Designing a nanobody against ribosomal protein eL31

The target is large ribosomal subunit protein eL31 from Methanosarcinales: MVEAGEEHVYIIPLRGVKFVPRWLRSKRAVKEVFKFLEQHTKTDKTQIRLDTAISEKIWERGSQKPPSKIRIRTMKFEDGMLEAELASE

The starting nanobody, numbered sequentially along its chain, is: QVKLEESGGGSVQAGGSLRLSCAASGHTGSIYYMGWFRQVPGKEREGVARIRVSGGSTWYADSVRDRFTISQDNAKNTVYLQMNSLKLEDTAIYYCTLALDPDDDYLMYERVWGQGTQVTVSS

Predicted complex (target, then binder):
């Protein structure tokens, strides 16, 4: 469980996108990010906020070519909200 | 468009205190949080402190916890960073930032940055 005030960096594999039609892969990749974070931080989806830079990175090459993994930093506020931003390599 | 105006930076001796201010103006009705990052030249920008506008919940980096305090004046869309017990390693450019609420069900936010203010701590 991620406690309030903690900061973590995750490298999230996005391989689950291969189970959907090609034109839906970047949309699925965003869902994979939320699913990963829910599981690994035990935070409900409604308490997770992603910086738009994350979706911009996933959609950078269109709907069919999301990256195979994405590096994300999380920060958990005292009220239980989890925030995520794109981490540099 | 949202505009951020930082103030309060400068030089101080180690062990001293400074208070940074950041005022947001323009289209400010959807601010989700405000906060501070800092950057030492040649290094990545790192988060320092953030406060959620609704409810006032805070987050602090471990390196500043118990020395820095973030607070807000919601009537003025302004946040303050009280920096106490300053150390040489606190020397950096401090950037104010804010996040606007998401417009859809993806729970995304968009961050806006100030121009930065220099804080220099000397022995």
């Amino acid at each position: 469980m991620v406690e309030a005030g903690e900061e973590h960096v995750y490298i999230i594999p996005l391989r689950g996108v291969k189970f959907v039609p090609r034109w839906l892969r970047s949309k699925r990749a965003v869902k994979e990010v939320f699913k990963f974070l829910e599981q690994h931080t035990k935070t409900d989806k409604t308490q997770i906020r992603l910086d738009t830079a994350i979706s911009e990175k996933i959609w950078e090459r269109g709907s069919q070519k999301p990256p195979s993994k994405i590096r994300i930093r999380t920060m958990k506020f005292e009220d239980g909200m989890l925030e995520a931003e794109l981490a540099s390599e | 468009q949202v505009k951020l105006e930082e103030s309060g930076g400068g030089s101080v001796q180690a062990g001293g205190s400074l208070r940074l201010s950041c005022a947001a103006s323009g289209h400010t009705g959807s601010i989700y949080y405000m906060g501070w990052f800092r950057q030492v030249p040649g290094k990545e920008r790192e988060g320092v402190a953030r406060i959620r506008v609704s409810g006032g919940s805070t987050w602090y980096a471990d390196s500043v916890r118990d020395r820095f305090t973030i607070s807000q004046d919601n009537a003025k869309n302004t946040v303050y960073l009280q920096m106490n017990s300053l150390k040489l390693e606190d020397t950096a450019i401090y950037y104010c930032t804010l996040a606007l609420d998401p417009d859809d069900d993806y729970l995304m936010y968009e961050r806006v940055w100030g121009q930065g203010t220099q804080v220099t701590v000397s022995s």

Nothing here was measured at the bench, and every structure and outcome is a computed prediction.

With the starting nanobody as the reference, what do the edits Y32H, S57R and R111A do? This candidate is predicted to bind far worse. It has no reliable pose, so the old contacts are the only guide. In the reference, Tyr32 hydrogen-bonds to target Glu83, Ser57 to the backbone of target Glu78 and Asp79, and Arg111 forms salt bridges with target Asp51 and Glu85. Alanine cannot supply that charge, although any of the edits could be responsible.

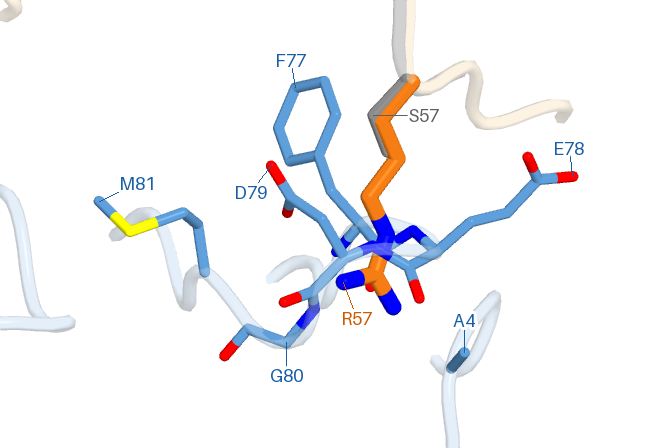
S57R laid onto the reference pose near target Glu78 and Asp79, with the old side chain gray, the new one orange and target residues blue. In every panel, a dashed line is a polar contact in that particular model; the text follows the consensus of the predictions, so the two can differ.

How does the nanobody fare with Y32N and M108Y? The calculation disfavors the pair and leaves its placement uncertain. Asparagine lacks the ring that binder Tyr32 rests against target Arg49, Met81 and Glu83, while tyrosine brings a polar hydroxyl to where Met108 meets target Leu50. Either might be costly.

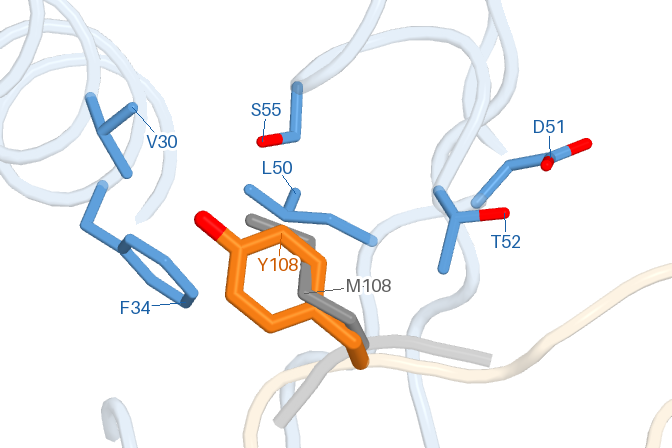
M108Y beside target Val30, Phe34 and Leu50.

What about S57R, Y106F and R111I together? They underperform badly in silico, yielding no dependable pose. Binder Tyr106 has no lasting target contact to lose, so suspicion falls on the bulky arginine at 57 and on isoleucine, which cannot pair with the target's acids as Arg111 does.

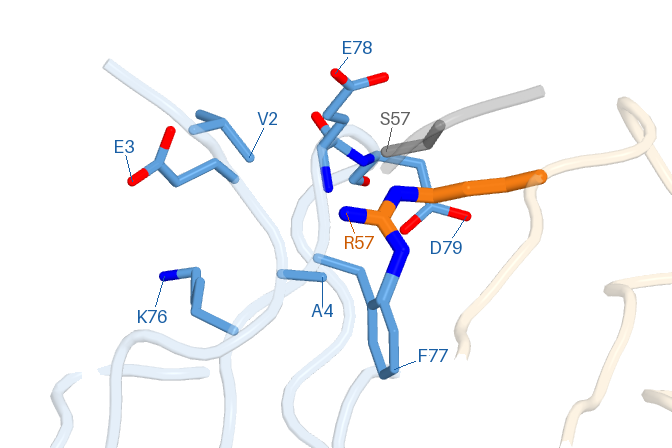
S57R near target Phe77, Glu78 and Asp79.

Can the design take Y32F, R52K, Y109R and E110K? The result is a much poorer predicted binder that the model cannot place with confidence. In the reference, Tyr109 in CDR3 lies along target Arg49, Leu50 and Asp51, so arginine here could bring like charges together. The edits also remove the Tyr32 hydroxyl and shorten Arg52, the partner of target Asp79. Binder Glu110 only grazes the target.

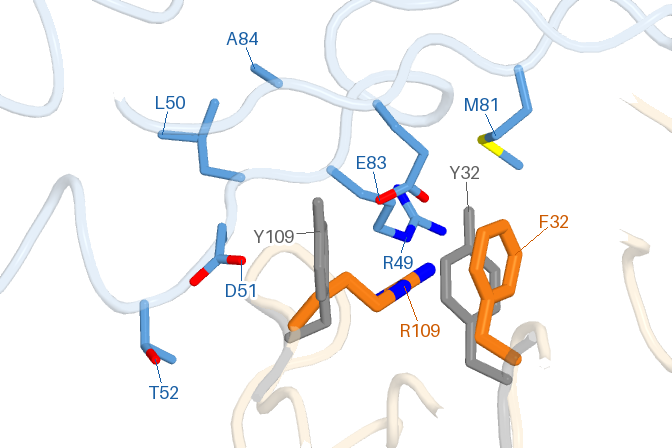
Y109R and Y32F near target Arg49, Asp51 and Glu83.

Do S57A, L107I, E110G and R111K change the picture? This candidate is far inferior by the score, with no trustworthy pose. Binder Leu107 touches target Phe34 and Lys45 and makes a backbone hydrogen bond with target Leu50, an arrangement that isoleucine's earlier branching might disturb. Lysine keeps the charge at 111 but lacks arginine's broad hydrogen-bonding tip. The cause remains open.

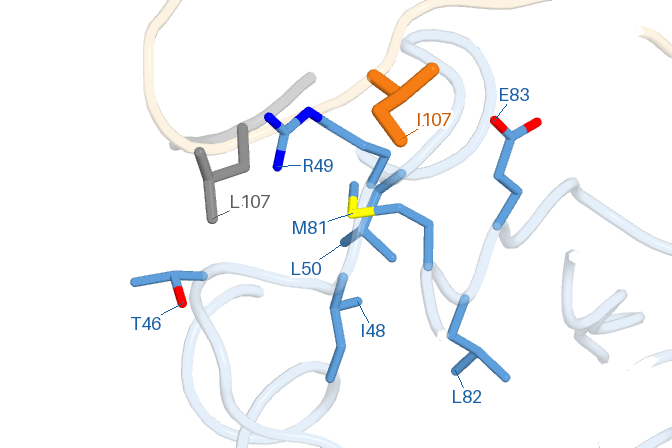
L107I laid onto the reference pose near target Ile48, Arg49 and Leu50.

What follows from G55S, D104Y and M108F? The candidate is predicted to bind better and becomes the reference. Where binder Met108 reached only target Leu50, phenylalanine also meets target Thr52 and Ser55, probably covering this partly nonpolar surface more fully. The binder's new Ser55, in CDR2, adds a hydrogen bond to target Asp79, and its Glu110 settles against target Thr52. Tyr104, like the aspartate before it, makes no stable contact. Several changes may share the gain.

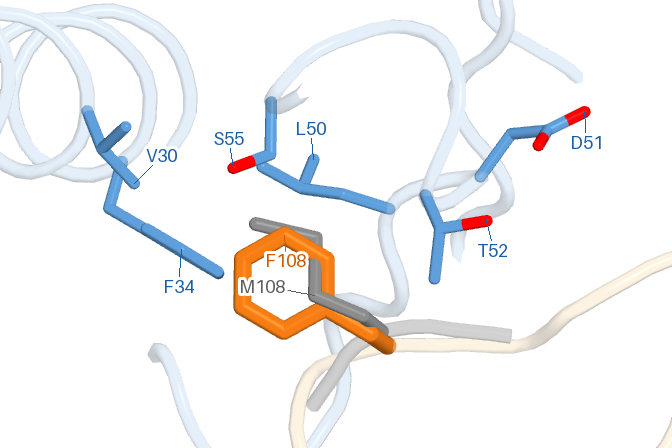
M108F beside target Leu50, Thr52 and Ser55.

Where do Y32D, W59Q and L107F lead? The calculation strongly disfavors them and finds no convincing pose. Binder Trp59 covers target Met75 and Phe77 and hydrogen-bonds to the backbone of target Gly5, and glutamine offers much less nonpolar surface. Aspartate at 32 could repel target Glu83, and phenylalanine may be too large for the place Leu107 occupies.

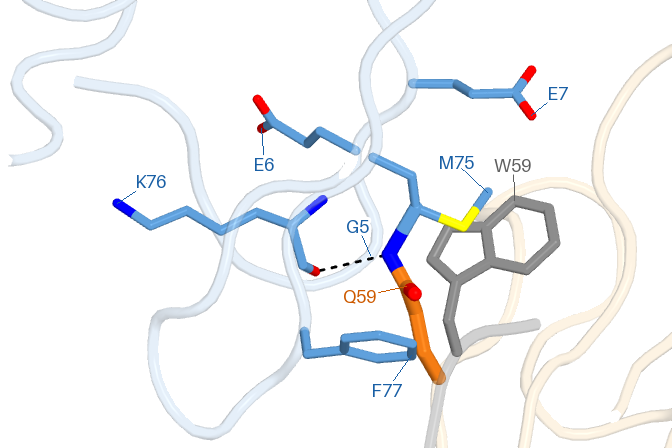
W59Q near target Gly5, Met75 and Phe77.

How do Y32E, R50K and L107E compare with the reference? They are predicted to bind much worse, and their contacts cannot be read reliably. Binder Arg50 both lies against target Met75 and Phe77 and pairs with target Glu85, a double role that lysine may fill poorly. The glutamates put negative charge where the reference faces target Glu83 and the nonpolar Phe34.

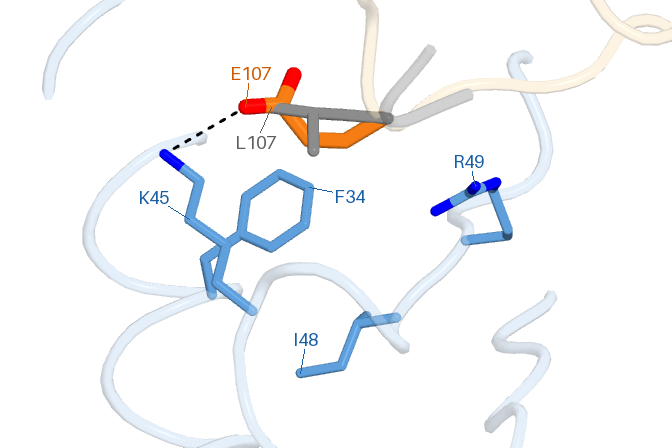
L107E near target Phe34 and Lys45.

What happens when Y32E accompanies R52K, S57L and T58I? This set also underperforms by a wide margin in silico, without a settled pose. Much of it falls in CDR2, where Arg52, Ser57 and Thr58 hold the target's Glu78 and Asp79 loop through polar contacts. Leucine and isoleucine have no hydroxyl to offer, though the acid at 32 may matter too.

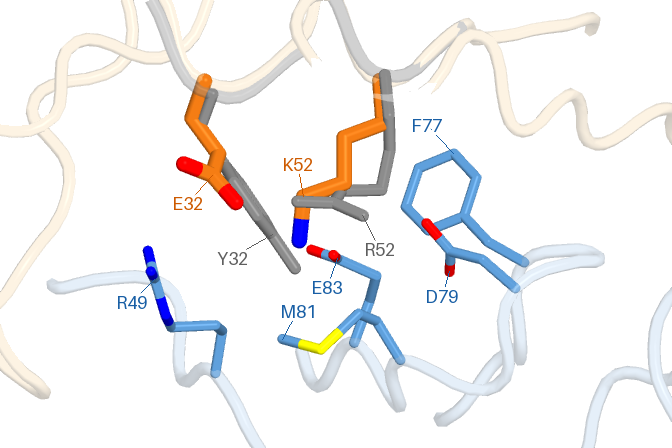
R52K and Y32E laid onto the reference pose near target Asp79, Met81 and Glu83.

Is the story different for Y32P with Y109V? The pair makes a far poorer predicted binder, again of uncertain placement. Both binder tyrosines lie against target Arg49, and neither replacement has an aromatic ring. Valine also cannot reproduce the hydrogen bond from Tyr109 to the backbone of target Ala84, and proline may distort CDR1.

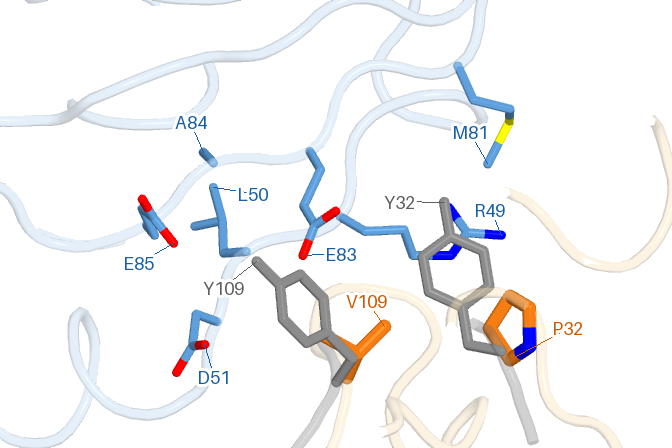
Y109V and Y32P near target Arg49, Leu50 and Glu83.

And what of Y33S with Y106P? This candidate outperforms the reference in silico and takes its place. Binder Tyr33 leaned on target Phe77 and Glu83, whereas the small serine hydrogen-bonds to Glu83. Binder Arg111 trades its salt bridge with target Asp51 for one with Glu83. Pro106 preserves a backbone hydrogen bond to target Arg49 and may stiffen CDR3. A better polar fit around Glu83 is a plausible explanation, but neither edit is tested alone.

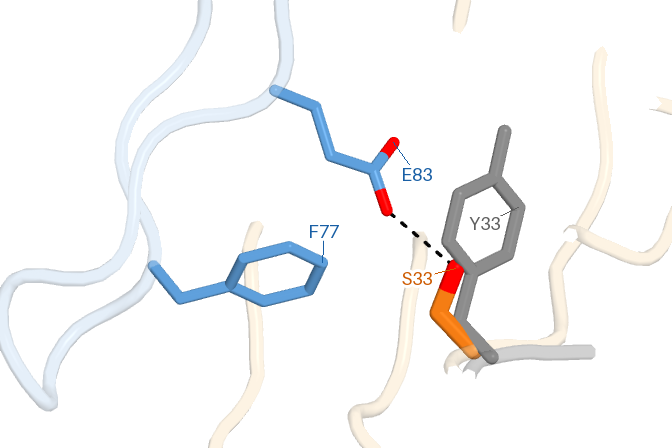
Y33S beside target Phe77 and Glu83.

What is the effect of Y32R, S33T, T58I and Y109F? The candidate is about level by the score, so the reference stays. Binder Phe109 retains the ring contacts and the backbone bonds to target Leu50 and Thr52, suggesting that the lost hydroxyl is dispensable. Thr33 keeps the bond to target Glu83 and adds contact with Phe77. Yet Ile58 gives up its bonds to target Glu78, and Arg32 sits near the like-charged target Arg49, which loses its salt bridge with binder Asp101. The contacts do not explain why this costs so little.

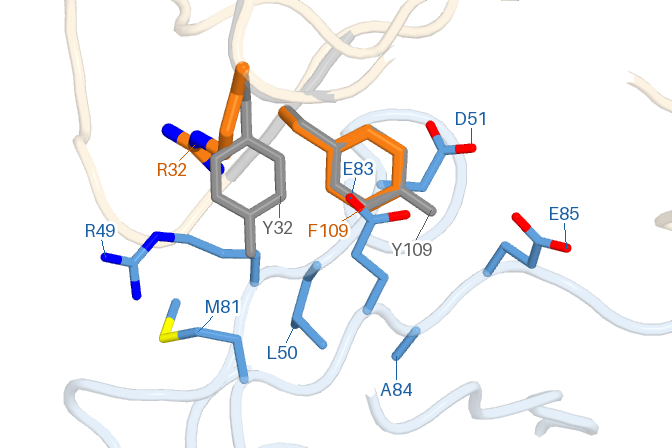
Y109F and Y32R near target Arg49, Met81 and Glu83.

How does the calculation treat R52V, Y104R, Y109W and R111K? It heavily disfavors them. Binder Trp109 keeps most of tyrosine's contacts and Arg104 stays clear of the target, but Val52 loses target Asp79 and Met81, and Lys111 holds target Glu85 without Glu83. Binder Arg50 also lets go of Glu85. The thinner network of salt bridges probably outweighs the new framework contacts with target Met75 and Arg71.

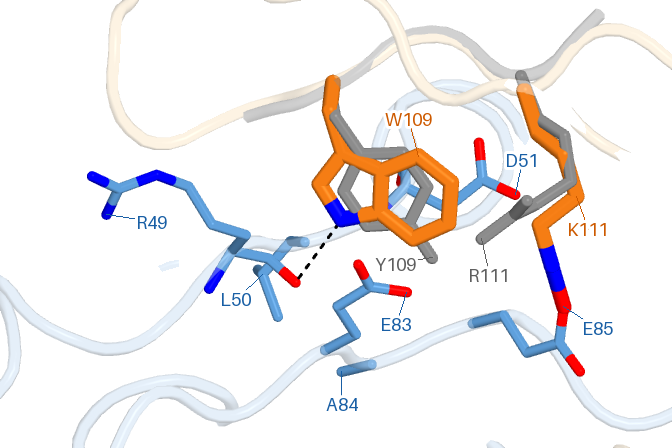
Y109W and R111K near target Arg49, Glu83 and Glu85.

Does a candidate carrying G56N, S57H, D101R and F108T gain or lose? It is predicted to bind far worse. Binder Phe108 by now spans target Phe34, Leu50, Thr52 and Ser55, of which threonine reaches only Leu50. Reversing the charge at 101 removes the salt bridge with target Arg49. In CDR2, Asn56 makes no lasting contact, and His57 hydrogen-bonds to target Glu78 while Thr58 loses a bond to it. The shrunken contact at 108 is a likely contributor.

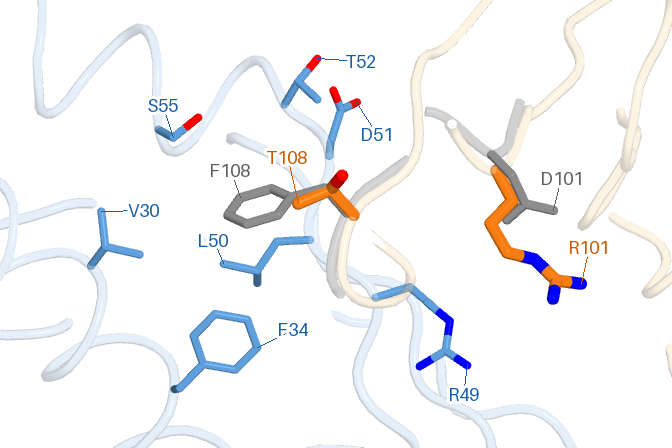
F108T and D101R near target Phe34, Arg49 and Leu50.

What do S57A and F108S bring? They prove greatly inferior by the score. Serine at binder position 108 scarcely reaches the surface that phenylalanine covered, again pointing to a need for nonpolar bulk. Ala57 stays against target Glu78 and Asp79 without serine's hydrogen bonds, and binder Arg111 loses target Glu85.

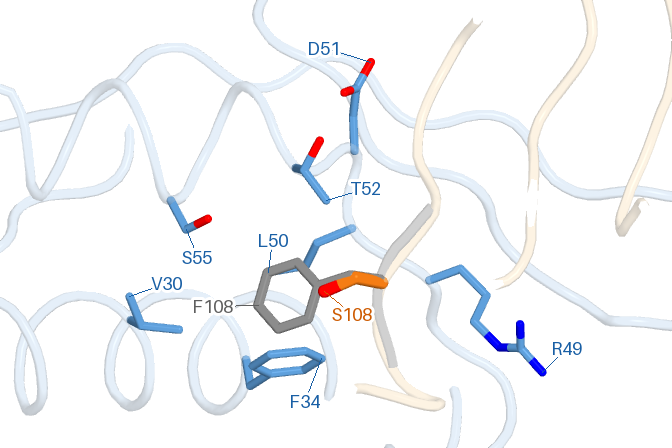
F108S near target Phe34, Leu50 and Thr52.

Are S33G, F108E and Y109L tolerated? The candidate underperforms severely in silico and has no credible pose. Glycine cannot make the side-chain bond from binder Ser33 to target Glu83. In CDR3, both neighboring rings disappear, and a charge replaces the one facing target Phe34 and Leu50, where it would probably be costly to bury.

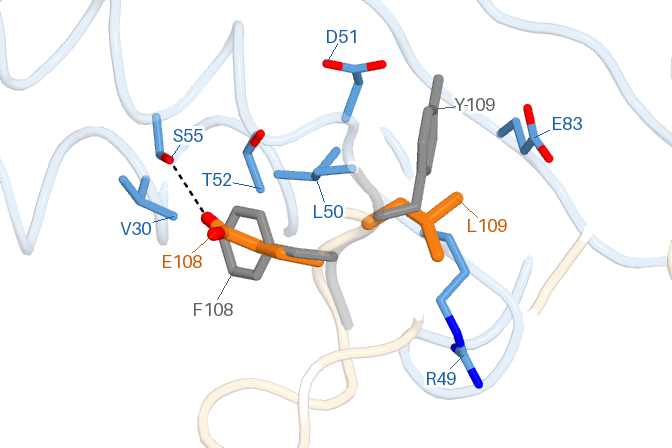
Y109L and F108E near target Arg49, Leu50 and Thr52.

What comes of S30N, S57G, D101L and P102D? The calculation favors this candidate, making it the new reference. Binder Leu101 lies against target Arg49 in place of a salt bridge, while Asn30 and Asp102 have no stable target contacts. Gly57 gives up serine's hydrogen bonds, but binder Ser55 now sits more closely against target Asp79. Glycine may let CDR2 adjust in a way that larger residues do not, though the contacts give no clear account of the gain.

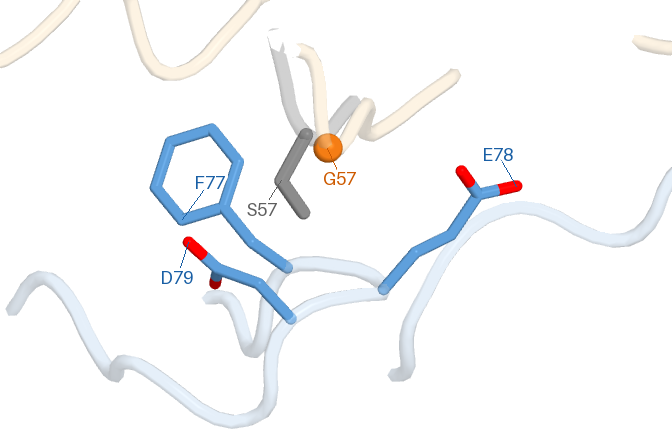
S57G beside target Phe77, Glu78 and Asp79.

What if S33Y, S55G, G57S and F108M restore the starting residues at those positions? The result is a poorer predicted binder. Binder Ser57 regains its hydrogen bonds, but those from position 33 to target Glu83 and from 55 to target Asp79 vanish. Met108 touches only target Leu50, where phenylalanine also reached Val30, Phe34 and Thr52. Binder Arg111 swings from Glu83 back to Asp51, and Leu101 leaves Arg49. This supports the replaced residues as a group.

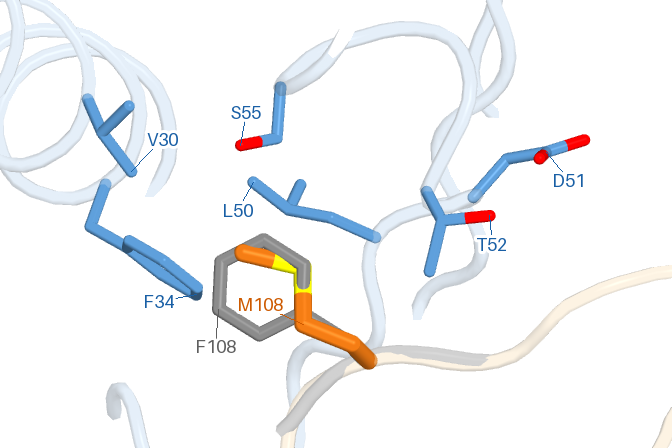
F108M near target Val30, Phe34 and Leu50.

How do T58S, L101Y, F108N and Y109W perform? They are predicted to bind much worse, with no well-defined pose, so the reference stands. Serine retains a hydroxyl at binder position 58, but Tyr101 and Trp109 add bulk near target Arg49. Asparagine at 108 is the likeliest problem, since it places a small polar group against the target's nonpolar patch.

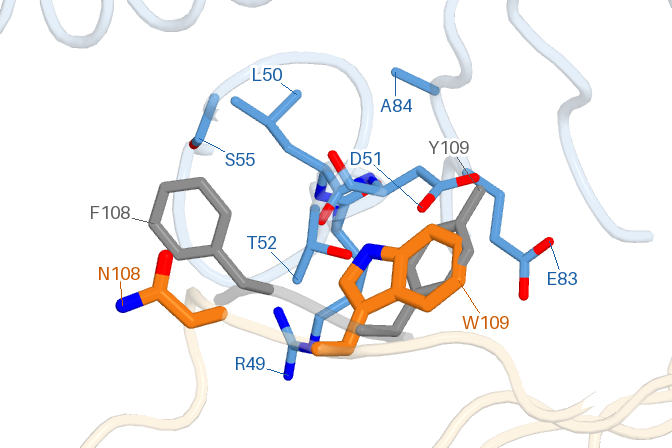
Y109W and F108N near target Arg49, Leu50 and Thr52.

The best design overall carries S30N, Y33S, G55S, S57G, D101L, P102D, D104Y, Y106P and M108F. It is predicted to bind far better than the starting nanobody, with a confidently modelled interface.

Its sequence is: QVKLEESGGGSVQAGGSLRLSCAASGHTGNIYSMGWFRQVPGKEREGVARIRVSSGGTWYADSVRDRFTISQDNAKNTVYLQMNSLKLEDTAIYYCTLALLDDYDPLFYERVWGQGTQVTVSS

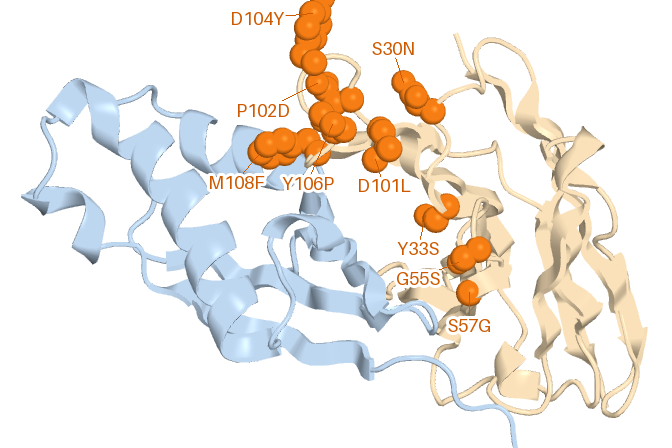
The final complex, with the target pale blue, the binder pale orange and side chains that differ from the start shown as orange spheres.

The predictions favor a binder whose CDR3 pairs its backbone with target Leu50 and Thr52. Leucine suits binder position 107, phenylalanine at 108 covers target Val30, Phe34 and Leu50, and tyrosine or phenylalanine at 109 lies along target Arg49 to Asp51. Nearby, binder Tyr32 and Leu101 also meet Arg49, while Trp59 covers target Met75 and Phe77.

For the target's acidic residues, the predictions favor arginines at binder positions 50, 52 and 111, with Arg50 and Arg111 at Glu83, Arg50 also at Glu85, and Arg52 at Asp79. Small hydroxyl side chains at 33 and 55 add hydrogen bonds to Glu83 and Asp79, and glycine suits 57. Disfavored candidates carry small or polar residues at 108, nonaromatic residues or tryptophan at 109, acids at 32, bulk at 57, or replacements for those arginines, even lysine. Because the edits always come in groups, each of these preferences remains an inference.